Client: The target is a DUF3418 domain-containing protein from Corynebacterium, possibly a single domain of it: LRDCAVDGAQMTKGLPLQQRVGVDAWPHGGADGLVEDCRVAVIRDRMMAAGGPVRDPKEFDKLLEHVRSGVASEVRQLVVGVAQAMPRYVSVVNQLNKWEGDAIDDMRRQLEFMFPKGAVARHGWQHLRHLPRYLQAMEIRLEEMNRDPDRDAEREDEVTEAREYLAAKLQQLPKARSNSAEVRDIQWLIQELRVSLFAQRLGTA

The starting design is a 77-residue minibinder: KKKTPKEAAKELEKKFKEAIKLYKEFKKVPPFNSKERIKIFKLIVDILIDIFQEAAKNGGKDLVKDELKAFLEDILE

Folding the sequences together gives this model.
Amino acid sequence: LRDCAVDGAQMTKGLPLQQRVGVDAWPHGGADGLVEDCRVAVIRDRMMAAGGPVRDPKEFDKLLEHVRSGVASEVRQLVVGVAQAMPRYVSVVNQLNKWEGDAIDDMRRQLEFMFPKGAVARHGWQHLRHLPRYLQAMEIRLEEMNRDPDRDAEREDEVTEAREYLAAKLQQLPKARSNSAEVRDIQWLIQELRVSLFAQRLGTA
Amino acid sequence: KKKTPKEAAKELEKKFKEAIKLYKEFKKVPPFNSKERIKIFKLIVDILIDIFQEAAKNGGKDLVKDELKAFLEDILE
Repeated sequence: LRDCAVDGAQMTKGLPLQQRVGVDAWPHGGADGLVEDCRVAVIRDRMMAAGGPVRDPKEFDKLLEHVRSGVASEVRQLVVGVAQAMPRYVSVVNQLNKWEGDAIDDMRRQLEFMFPKGAVARHGWQHLRHLPRYLQAMEIRLEEMNRDPDRDAEREDEVTEAREYLAAKLQQLPKARSNSAEVRDIQWLIQELRVSLFAQRLGTA
Repeated sequence: KKKTPKEAAKELEKKFKEAIKLYKEFKKVPPFNSKERIKIFKLIVDILIDIFQEAAKNGGKDLVKDELKAFLEDILE
């Protein structure tokens, strides 16, 4: 792991001001934490792409050379990609901090799901590339909630119904699979449901 | 009673095709009909959980991973 180290300053260099502010606000160690998360994700992806477990010493050396080649460039691409969502993250967090209530608690839990420790390595670009849309849906929900809180509560009840149904179904799986990447993939479908319920204009535009 | 690998793969493909069809219906549900949207969402969950239970029971975890990735790419396009 130490042999695949990257220069954190180079990973975040040249970002637009709002994105730099957003990356510095990354909830798990700021910019340094995001860079480390991206580094872990890149290394993990490269090891899986090289064919997984290797027993032959010569094949292992070849795997290490492949994993090291271009790590900094891919880490940079991932940091830049995630950074695009971060201005909206800051906006959402700031708005949530102004208020209290069940809807606010629900959206805080939503952020905890999307931004856990190690989010980049755990969720992958497959899901994180959609963060701007999900965060924008949260901004729309906050705007609409101020105008019609009773309607928001009805939509929240429907999300809760879906979440509880999914949770109950996930309990039917063996414990070894309950934390698998495949289970997390299904849990991300809740985010699509949220867009459809709270921010319909994002799906119709 | 016991399925051949070819039969298991064909059943898996059929289940993912059904889930894709349901997701397309999910997206078409009008905004005012949230109950129908939740109903379809639950049907999609049922299919996906059934797939995971089959893989836990019969093997084929790598195939499920590949097919799930393809499913997500299809529906999020």

Where do they meet?

Consultant: On a mostly helical surface, where the target's Leu166, Leu170, Ile186, Leu189, Ile190 and Leu193 lie among polar residues such as Glu161, Lys169, Glu182 and Glu192. The binder's second helix supplies most contacts, flanked by its first and third. Every structure and outcome here is a computational prediction, not an assay result. Each trial is compared with the incumbent, the best design so far.

Client: Take the binder's phenylalanine 41 to leucine. In helix 2, it packs against the target's Ala162, Leu189, Ile190 and Leu193.

Consultant: That is predicted to be severely damaging. No reliable binding arrangement emerges. Leucine is hydrophobic too, but probably cannot fill the space the ring occupies.

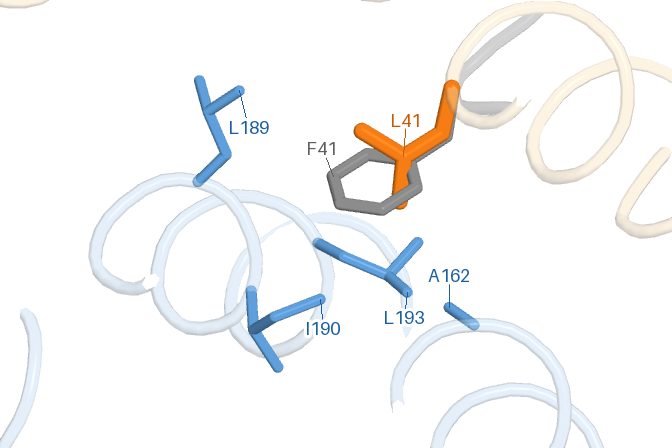
Phenylalanine 41 to leucine beside Ala162, Leu189, Ile190 and Leu193, with the old side chain gray, the new one orange and target residues blue. These views use one predicted model apiece and draw its polar contacts as dashes; the description keeps to bonds found in a majority of the models.

Client: And phenylalanine 41 to threonine, against that same patch?

Consultant: Also predicted to be very damaging, with the binder's placement uncertain. A short, polar side chain seems ill suited to covering these nonpolar residues.

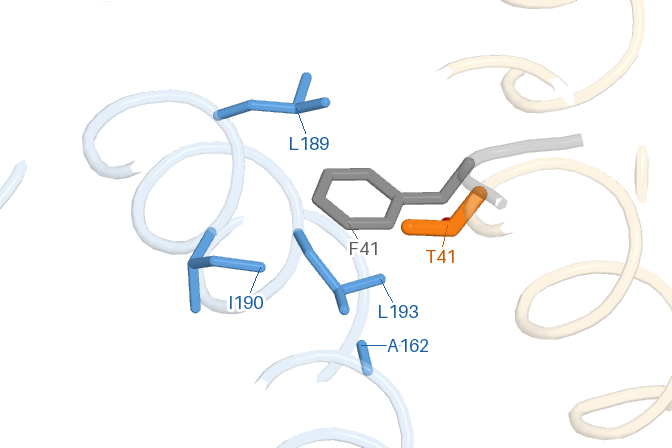
Phenylalanine 41 to threonine, near the target's Ala162, Leu189, Ile190 and Leu193.

Client: What about isoleucine 44 to tyrosine with leucine 76 to valine? Ile44 in helix 2 grazes the target's Leu189; Leu76 in helix 3 rests on its His130 and Glu192.

Consultant: The pair is predicted to be strongly damaging. Tyr44 and the binder's Tyr23 now pack on Leu189, but Val76 only brushes the target, and Phe41 loses Leu193. Crowding by tyrosine or valine's shorter reach could be responsible.

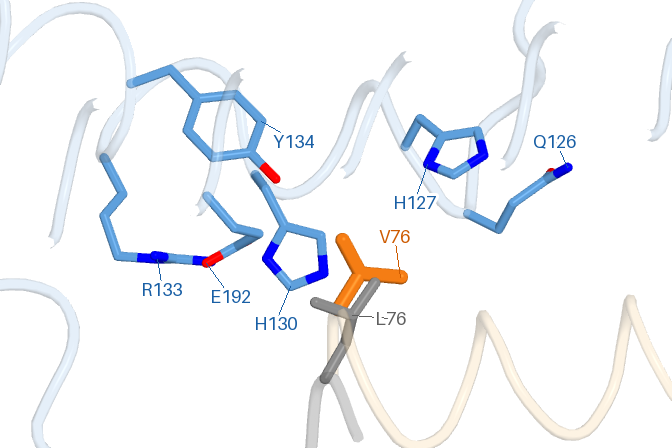
Leucine 76 to valine, with the target's Gln126, His127, His130 and Glu192.

Client: Consider phenylalanine 41 to methionine plus lysine 42 to alanine. Beside Phe41's hydrophobic patch, Lys42 lies against the target's Tyr165 and forms a salt bridge with its Glu161.

Consultant: This is predicted to be highly damaging, leaving no dependable model of the complex. Losing the ring may suffice, given the earlier replacements, so the salt bridge's worth is unclear.

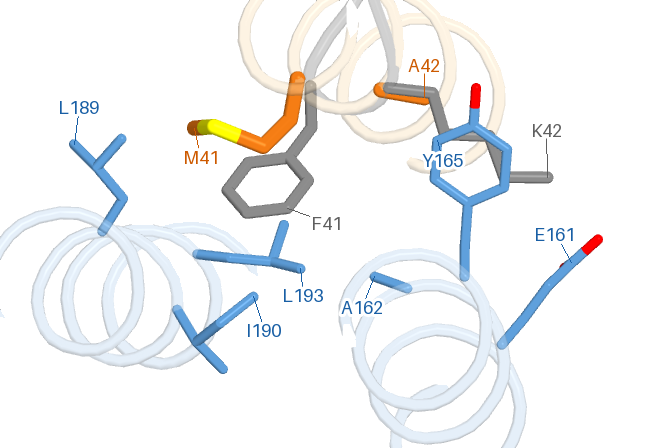
Phenylalanine 41 to methionine and lysine 42 to alanine, near the target's Glu161, Tyr165, Leu189 and Leu193.

Client: How about lysine 42 to arginine with leucine 48 to glutamate? Lys42 meets Glu161 and Tyr165, while Leu48, also in helix 2, touches the target's Ile186.

Consultant: Together they are predicted to be severely damaging. The binder shifts, Arg42 keeps Tyr165 but loses Glu161, and Glu48 sits against Ile186. Placing a charge on a hydrophobic surface is plausibly costly, though neither change is isolated.

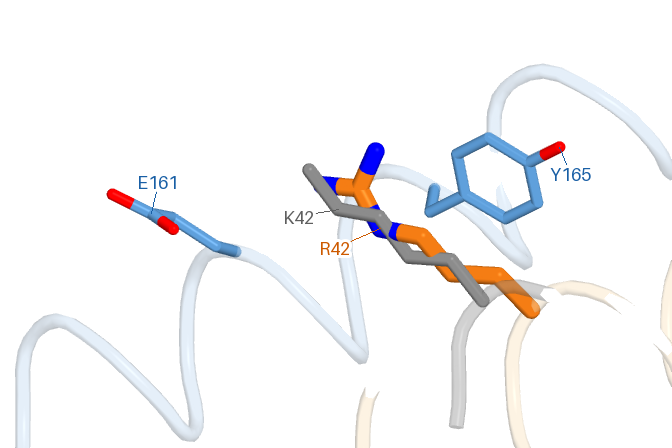
Lysine 42 to arginine, beside the target's Glu161 and Tyr165.

Client: Take lysine 65 to glutamine, in helix 3. The lysine leans on the target's Glu182.

Consultant: It is predicted to be tolerated, with no real gain, so the incumbent stays. Gln65 keeps the contact and adds a hydrogen bond to Glu182, suggesting that positive charge is unnecessary here.

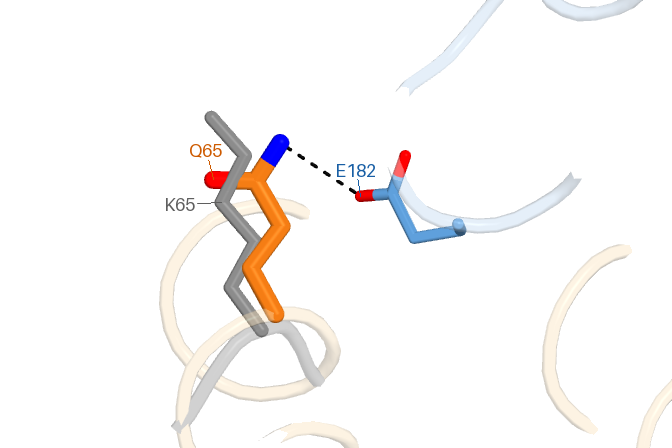
Lysine 65 to glutamine, next to the target's Glu182.

Client: And phenylalanine 26 to tryptophan? This helix 1 ring lies on the target's Leu193 and Ser196.

Consultant: That is predicted to be damaging. Trp26 keeps both and reaches Glu192, but the binder's Phe41 loses Leu193. The larger ring may disturb its neighbor's fit.

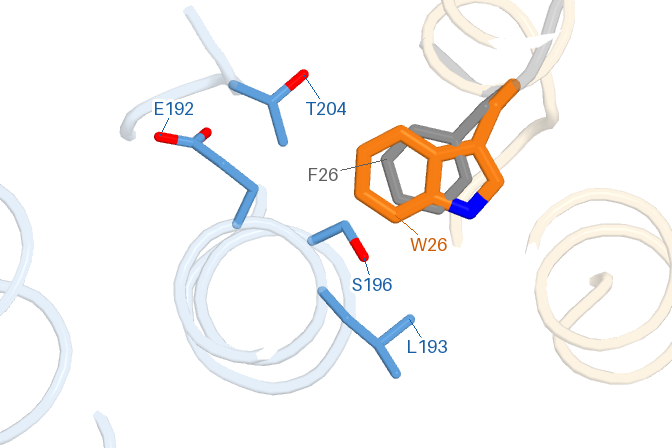
Phenylalanine 26 to tryptophan, with the target's Glu192, Leu193 and Ser196.

Client: What of arginine 37 to lysine? In helix 2, Arg37 rests against the target's Ser196.

Consultant: The change is predicted to be advantageous, and this design becomes the incumbent. Lys37 retains the packing and hydrogen bonds to Ser196. Its compact amine perhaps meets the serine more easily than arginine's broad tip.

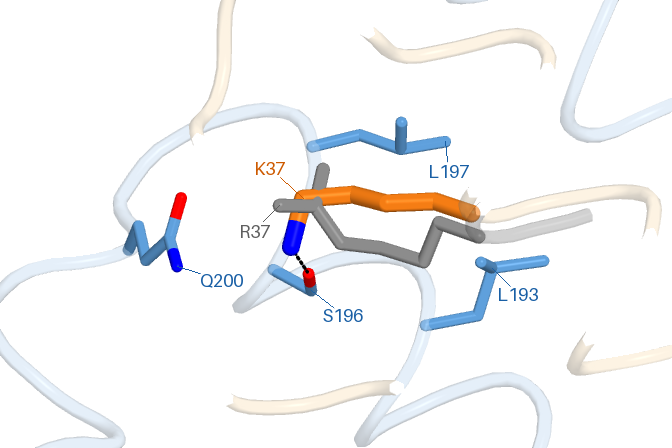
Arginine 37 to lysine, near the target's Leu193, Ser196, Leu197 and Gln200.

Client: Now alanine 56 to tyrosine with leucine 72 to tryptophan. Ala56 in helix 2 touches the target's Pro174, and Leu72 in helix 3 its Asp185.

Consultant: The pair is predicted to be advantageous, and both join Lys37 in the incumbent. Tyr56 covers Leu173, Pro174, Arg177 and Glu182, hydrogen bonding to that glutamate. Trp72 spans Gln126, His127, Asp185, Trp188, Leu189 and Glu192, hydrogen bonding to Asp185. Rings bearing a donor seem suited to these partly oily, partly acidic surfaces, although the credit cannot be divided.

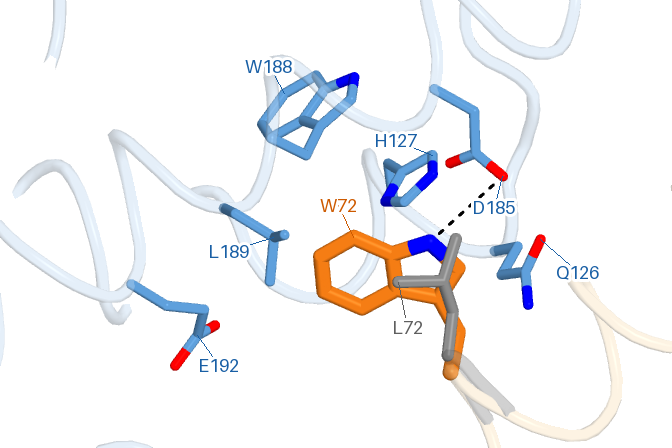
Leucine 72 to tryptophan, among the target's Gln126, His127, Asp185, Trp188, Leu189 and Glu192.

Client: What about lysine 61 to valine? In helix 3, Lys61 sits near another positive charge, the target's Arg177.

Consultant: It is predicted to be tolerated, leaving the incumbent in place. The like-charge pairing disappears and Val61 touches Glu182, while the binder's Leu68 loses Glu182 and Asp185. Either the effects cancel or the repulsion matters little.

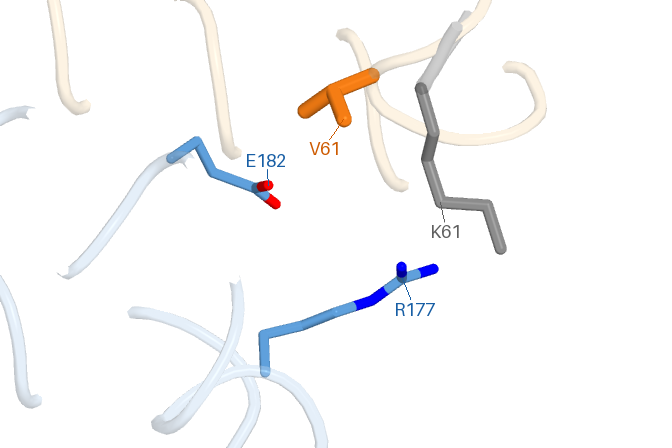
Lysine 61 to valine, with the target's Arg177 and Glu182.

Client: Consider lysine 35 to glutamate with valine 45 to lysine, both in helix 2. Lys35 skims the target's Glu158; Val45 nestles against its Tyr165, Leu166 and Lys169.

Consultant: These are predicted to be strongly damaging, and the binder finds no convincing placement. Lys45 would bring charge into a largely nonpolar spot beside Lys169, and Glu35 might repel Glu158. Either could contribute.

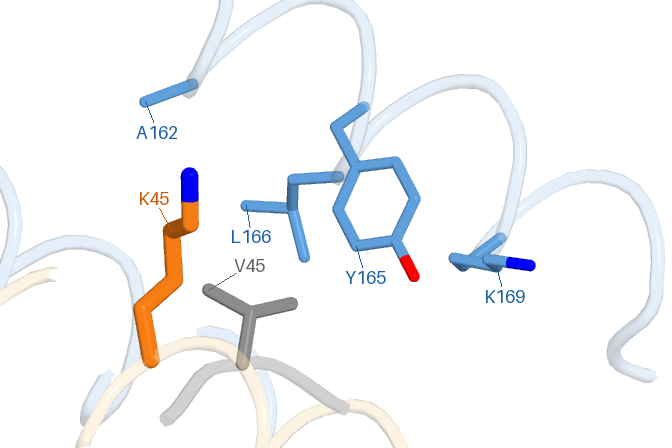
Valine 45 to lysine, beside the target's Ala162, Tyr165, Leu166 and Lys169.

Client: And proline 30 to lysine? This loop residue hardly reaches the target's Gln200.

Consultant: That is predicted to be tolerated, without displacing the incumbent. Lys30 is just as peripheral, probably explaining the indifference, although the binder's Pro31 loses a backbone hydrogen bond to the target's Arg155.

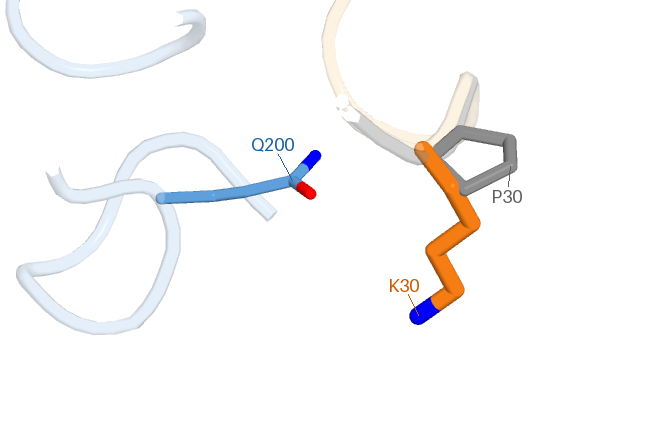
Proline 30 to lysine, near the target's Gln200.

Client: Take tyrosine 23 to leucine, in helix 1. In the incumbent, Tyr23 packs against the target's Leu189 and Glu192 and hydrogen bonds to the latter.

Consultant: This is predicted to be damaging. Leu23 makes no lasting contact, and new hydrogen bonds from the binder's Lys37 and Gln53 do not compensate. Tyrosine's reach and hydroxyl are both likely missed.

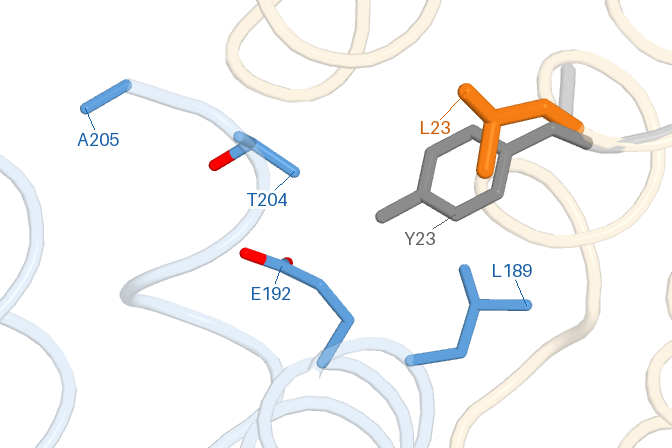
Tyrosine 23 to leucine, with the target's Leu189 and Glu192.

Client: How about phenylalanine 26 to glycine with proline 30 to valine? Phe26 covers the target's Leu193 and Ser196, while Pro30 grazes Gln200.

Consultant: The combination is predicted to be very damaging. Neither new residue holds a contact, the binder moves, and hydrogen bonds to the target's Glu192 and Gln200 vanish. Since position 30 accepts lysine, glycine is the likelier cause: it removes the ring and may loosen the helix.

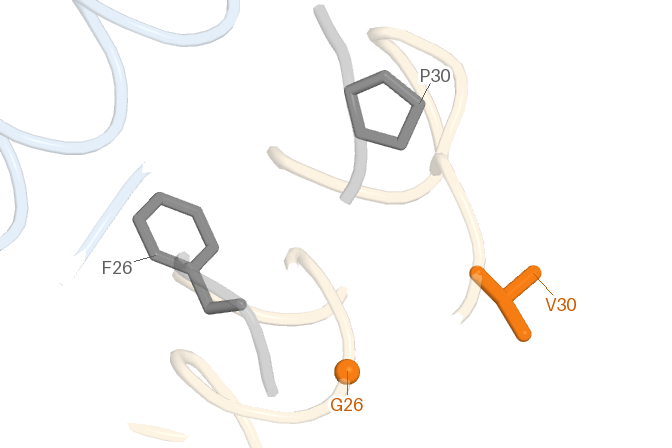
Phenylalanine 26 to glycine and proline 30 to valine, with the old binder laid onto the new pose and no target residue near enough to draw.

Client: What of tyrosine 56 to tryptophan with tryptophan 72 to asparagine? Tyr56 covers the target's Leu173, Pro174, Arg177 and Glu182; Trp72 stretches from Gln126 to Trp188 and Glu192. Each hydrogen bonds to an acidic residue.

Consultant: Jointly they are predicted to be severely damaging. Trp56 loses Pro174 and the hydrogen bond to Glu182. Asn72 still bonds to Asp185 but gives up the broad packing. Lost coverage probably matters, though blame may be shared.

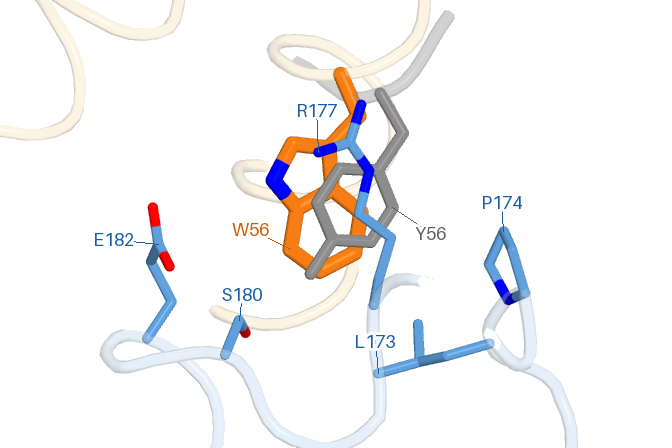
Tyrosine 56 to tryptophan, near the target's Leu173, Pro174, Arg177 and Glu182.

Client: And glutamate 73 to methionine, in helix 3? Glu73 only brushes the target's Gln126.

Consultant: It is predicted to be tolerated, and the incumbent stands. Met73 is equally marginal, so the interface apparently asks little of this position.

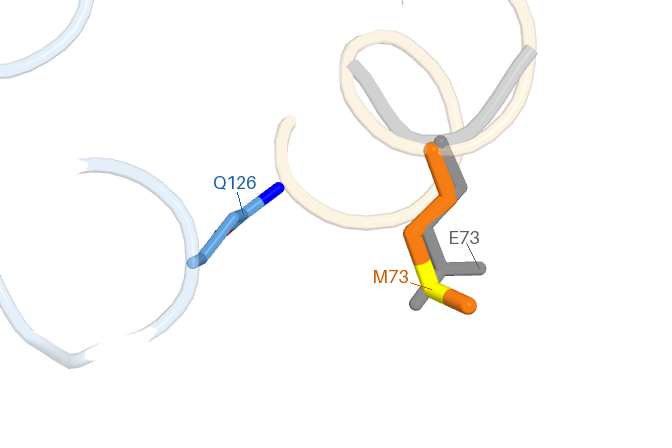
Glutamate 73 to methionine, beside the target's Gln126.

Client: Consider leucine 68 to alanine with lysine 69 to serine, in helix 3. Leu68 lies against the target's Glu182 and Asp185, and Lys69 has a backbone hydrogen bond with its Gln126.

Consultant: The pair is predicted to be damaging. Neither smaller residue keeps steady contact, and the binder's Trp72 loses its hydrogen bond to Asp185. Helix 3 may be less well seated, through either change.

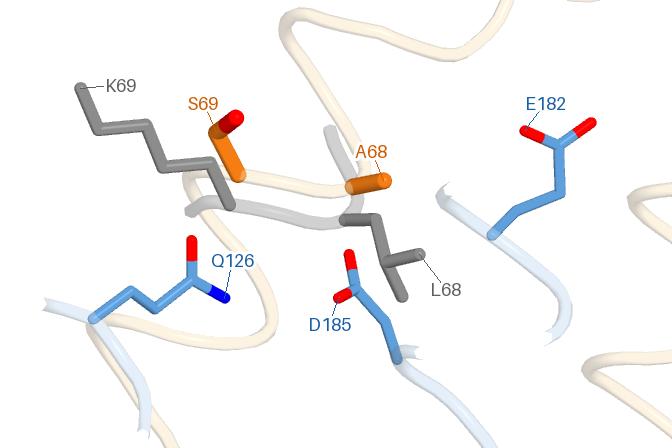
Leucine 68 to alanine and lysine 69 to serine, with the target's Gln126, Glu182 and Asp185.

Client: Which design is best overall?

Consultant: The one carrying arginine 37 to lysine, alanine 56 to tyrosine and leucine 72 to tryptophan. It is predicted to improve on the start, with a confidently modelled interface: KKKTPKEAAKELEKKFKEAIKLYKEFKKVPPFNSKEKIKIFKLIVDILIDIFQEAYKNGGKDLVKDELKAFWEDILE

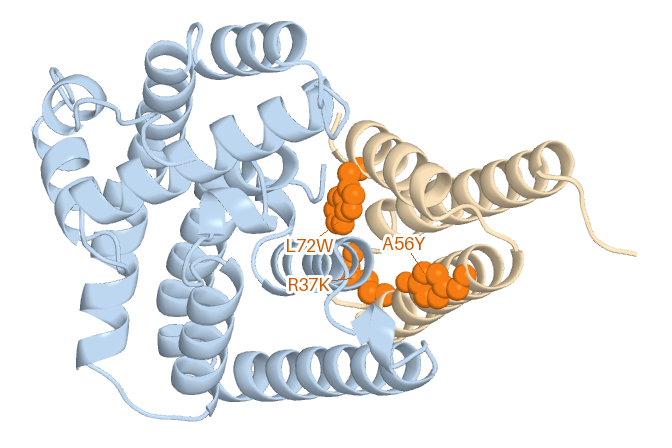
The whole final complex, with the target pale blue, the binder pale orange and side chains differing from the start as orange spheres.

Client: So what does this target want from a binder?

Consultant: The predictions favor a hydrophobic center. Binder Phe41 fits the target's Ala162, Leu189, Ile190 and Leu193, with Phe26 alongside. Val45, Leu48, Ile49 and Phe52 extend that nonpolar face, although none is changed alone.

Around it, they favor side chains that both pack and hydrogen bond: binder Tyr23 to the target's Glu192, Lys37 to Ser196 and, supported as a pair, Tyr56 to Glu182 and Trp72 to Asp185. Binder Lys42 and Asp46 supply salt bridges to Glu161 and Lys169, of uncertain individual value. Positions 30, 61, 65 and 73 each accept the substitution tried.

The predictions argue against replacing Phe41's ring, enlarging Phe26 or shortening Tyr23. More tentatively, since the evidence comes from paired changes, they discourage charges at binder positions 45 and 48 and smaller side chains at 26, 68, 72 and 76.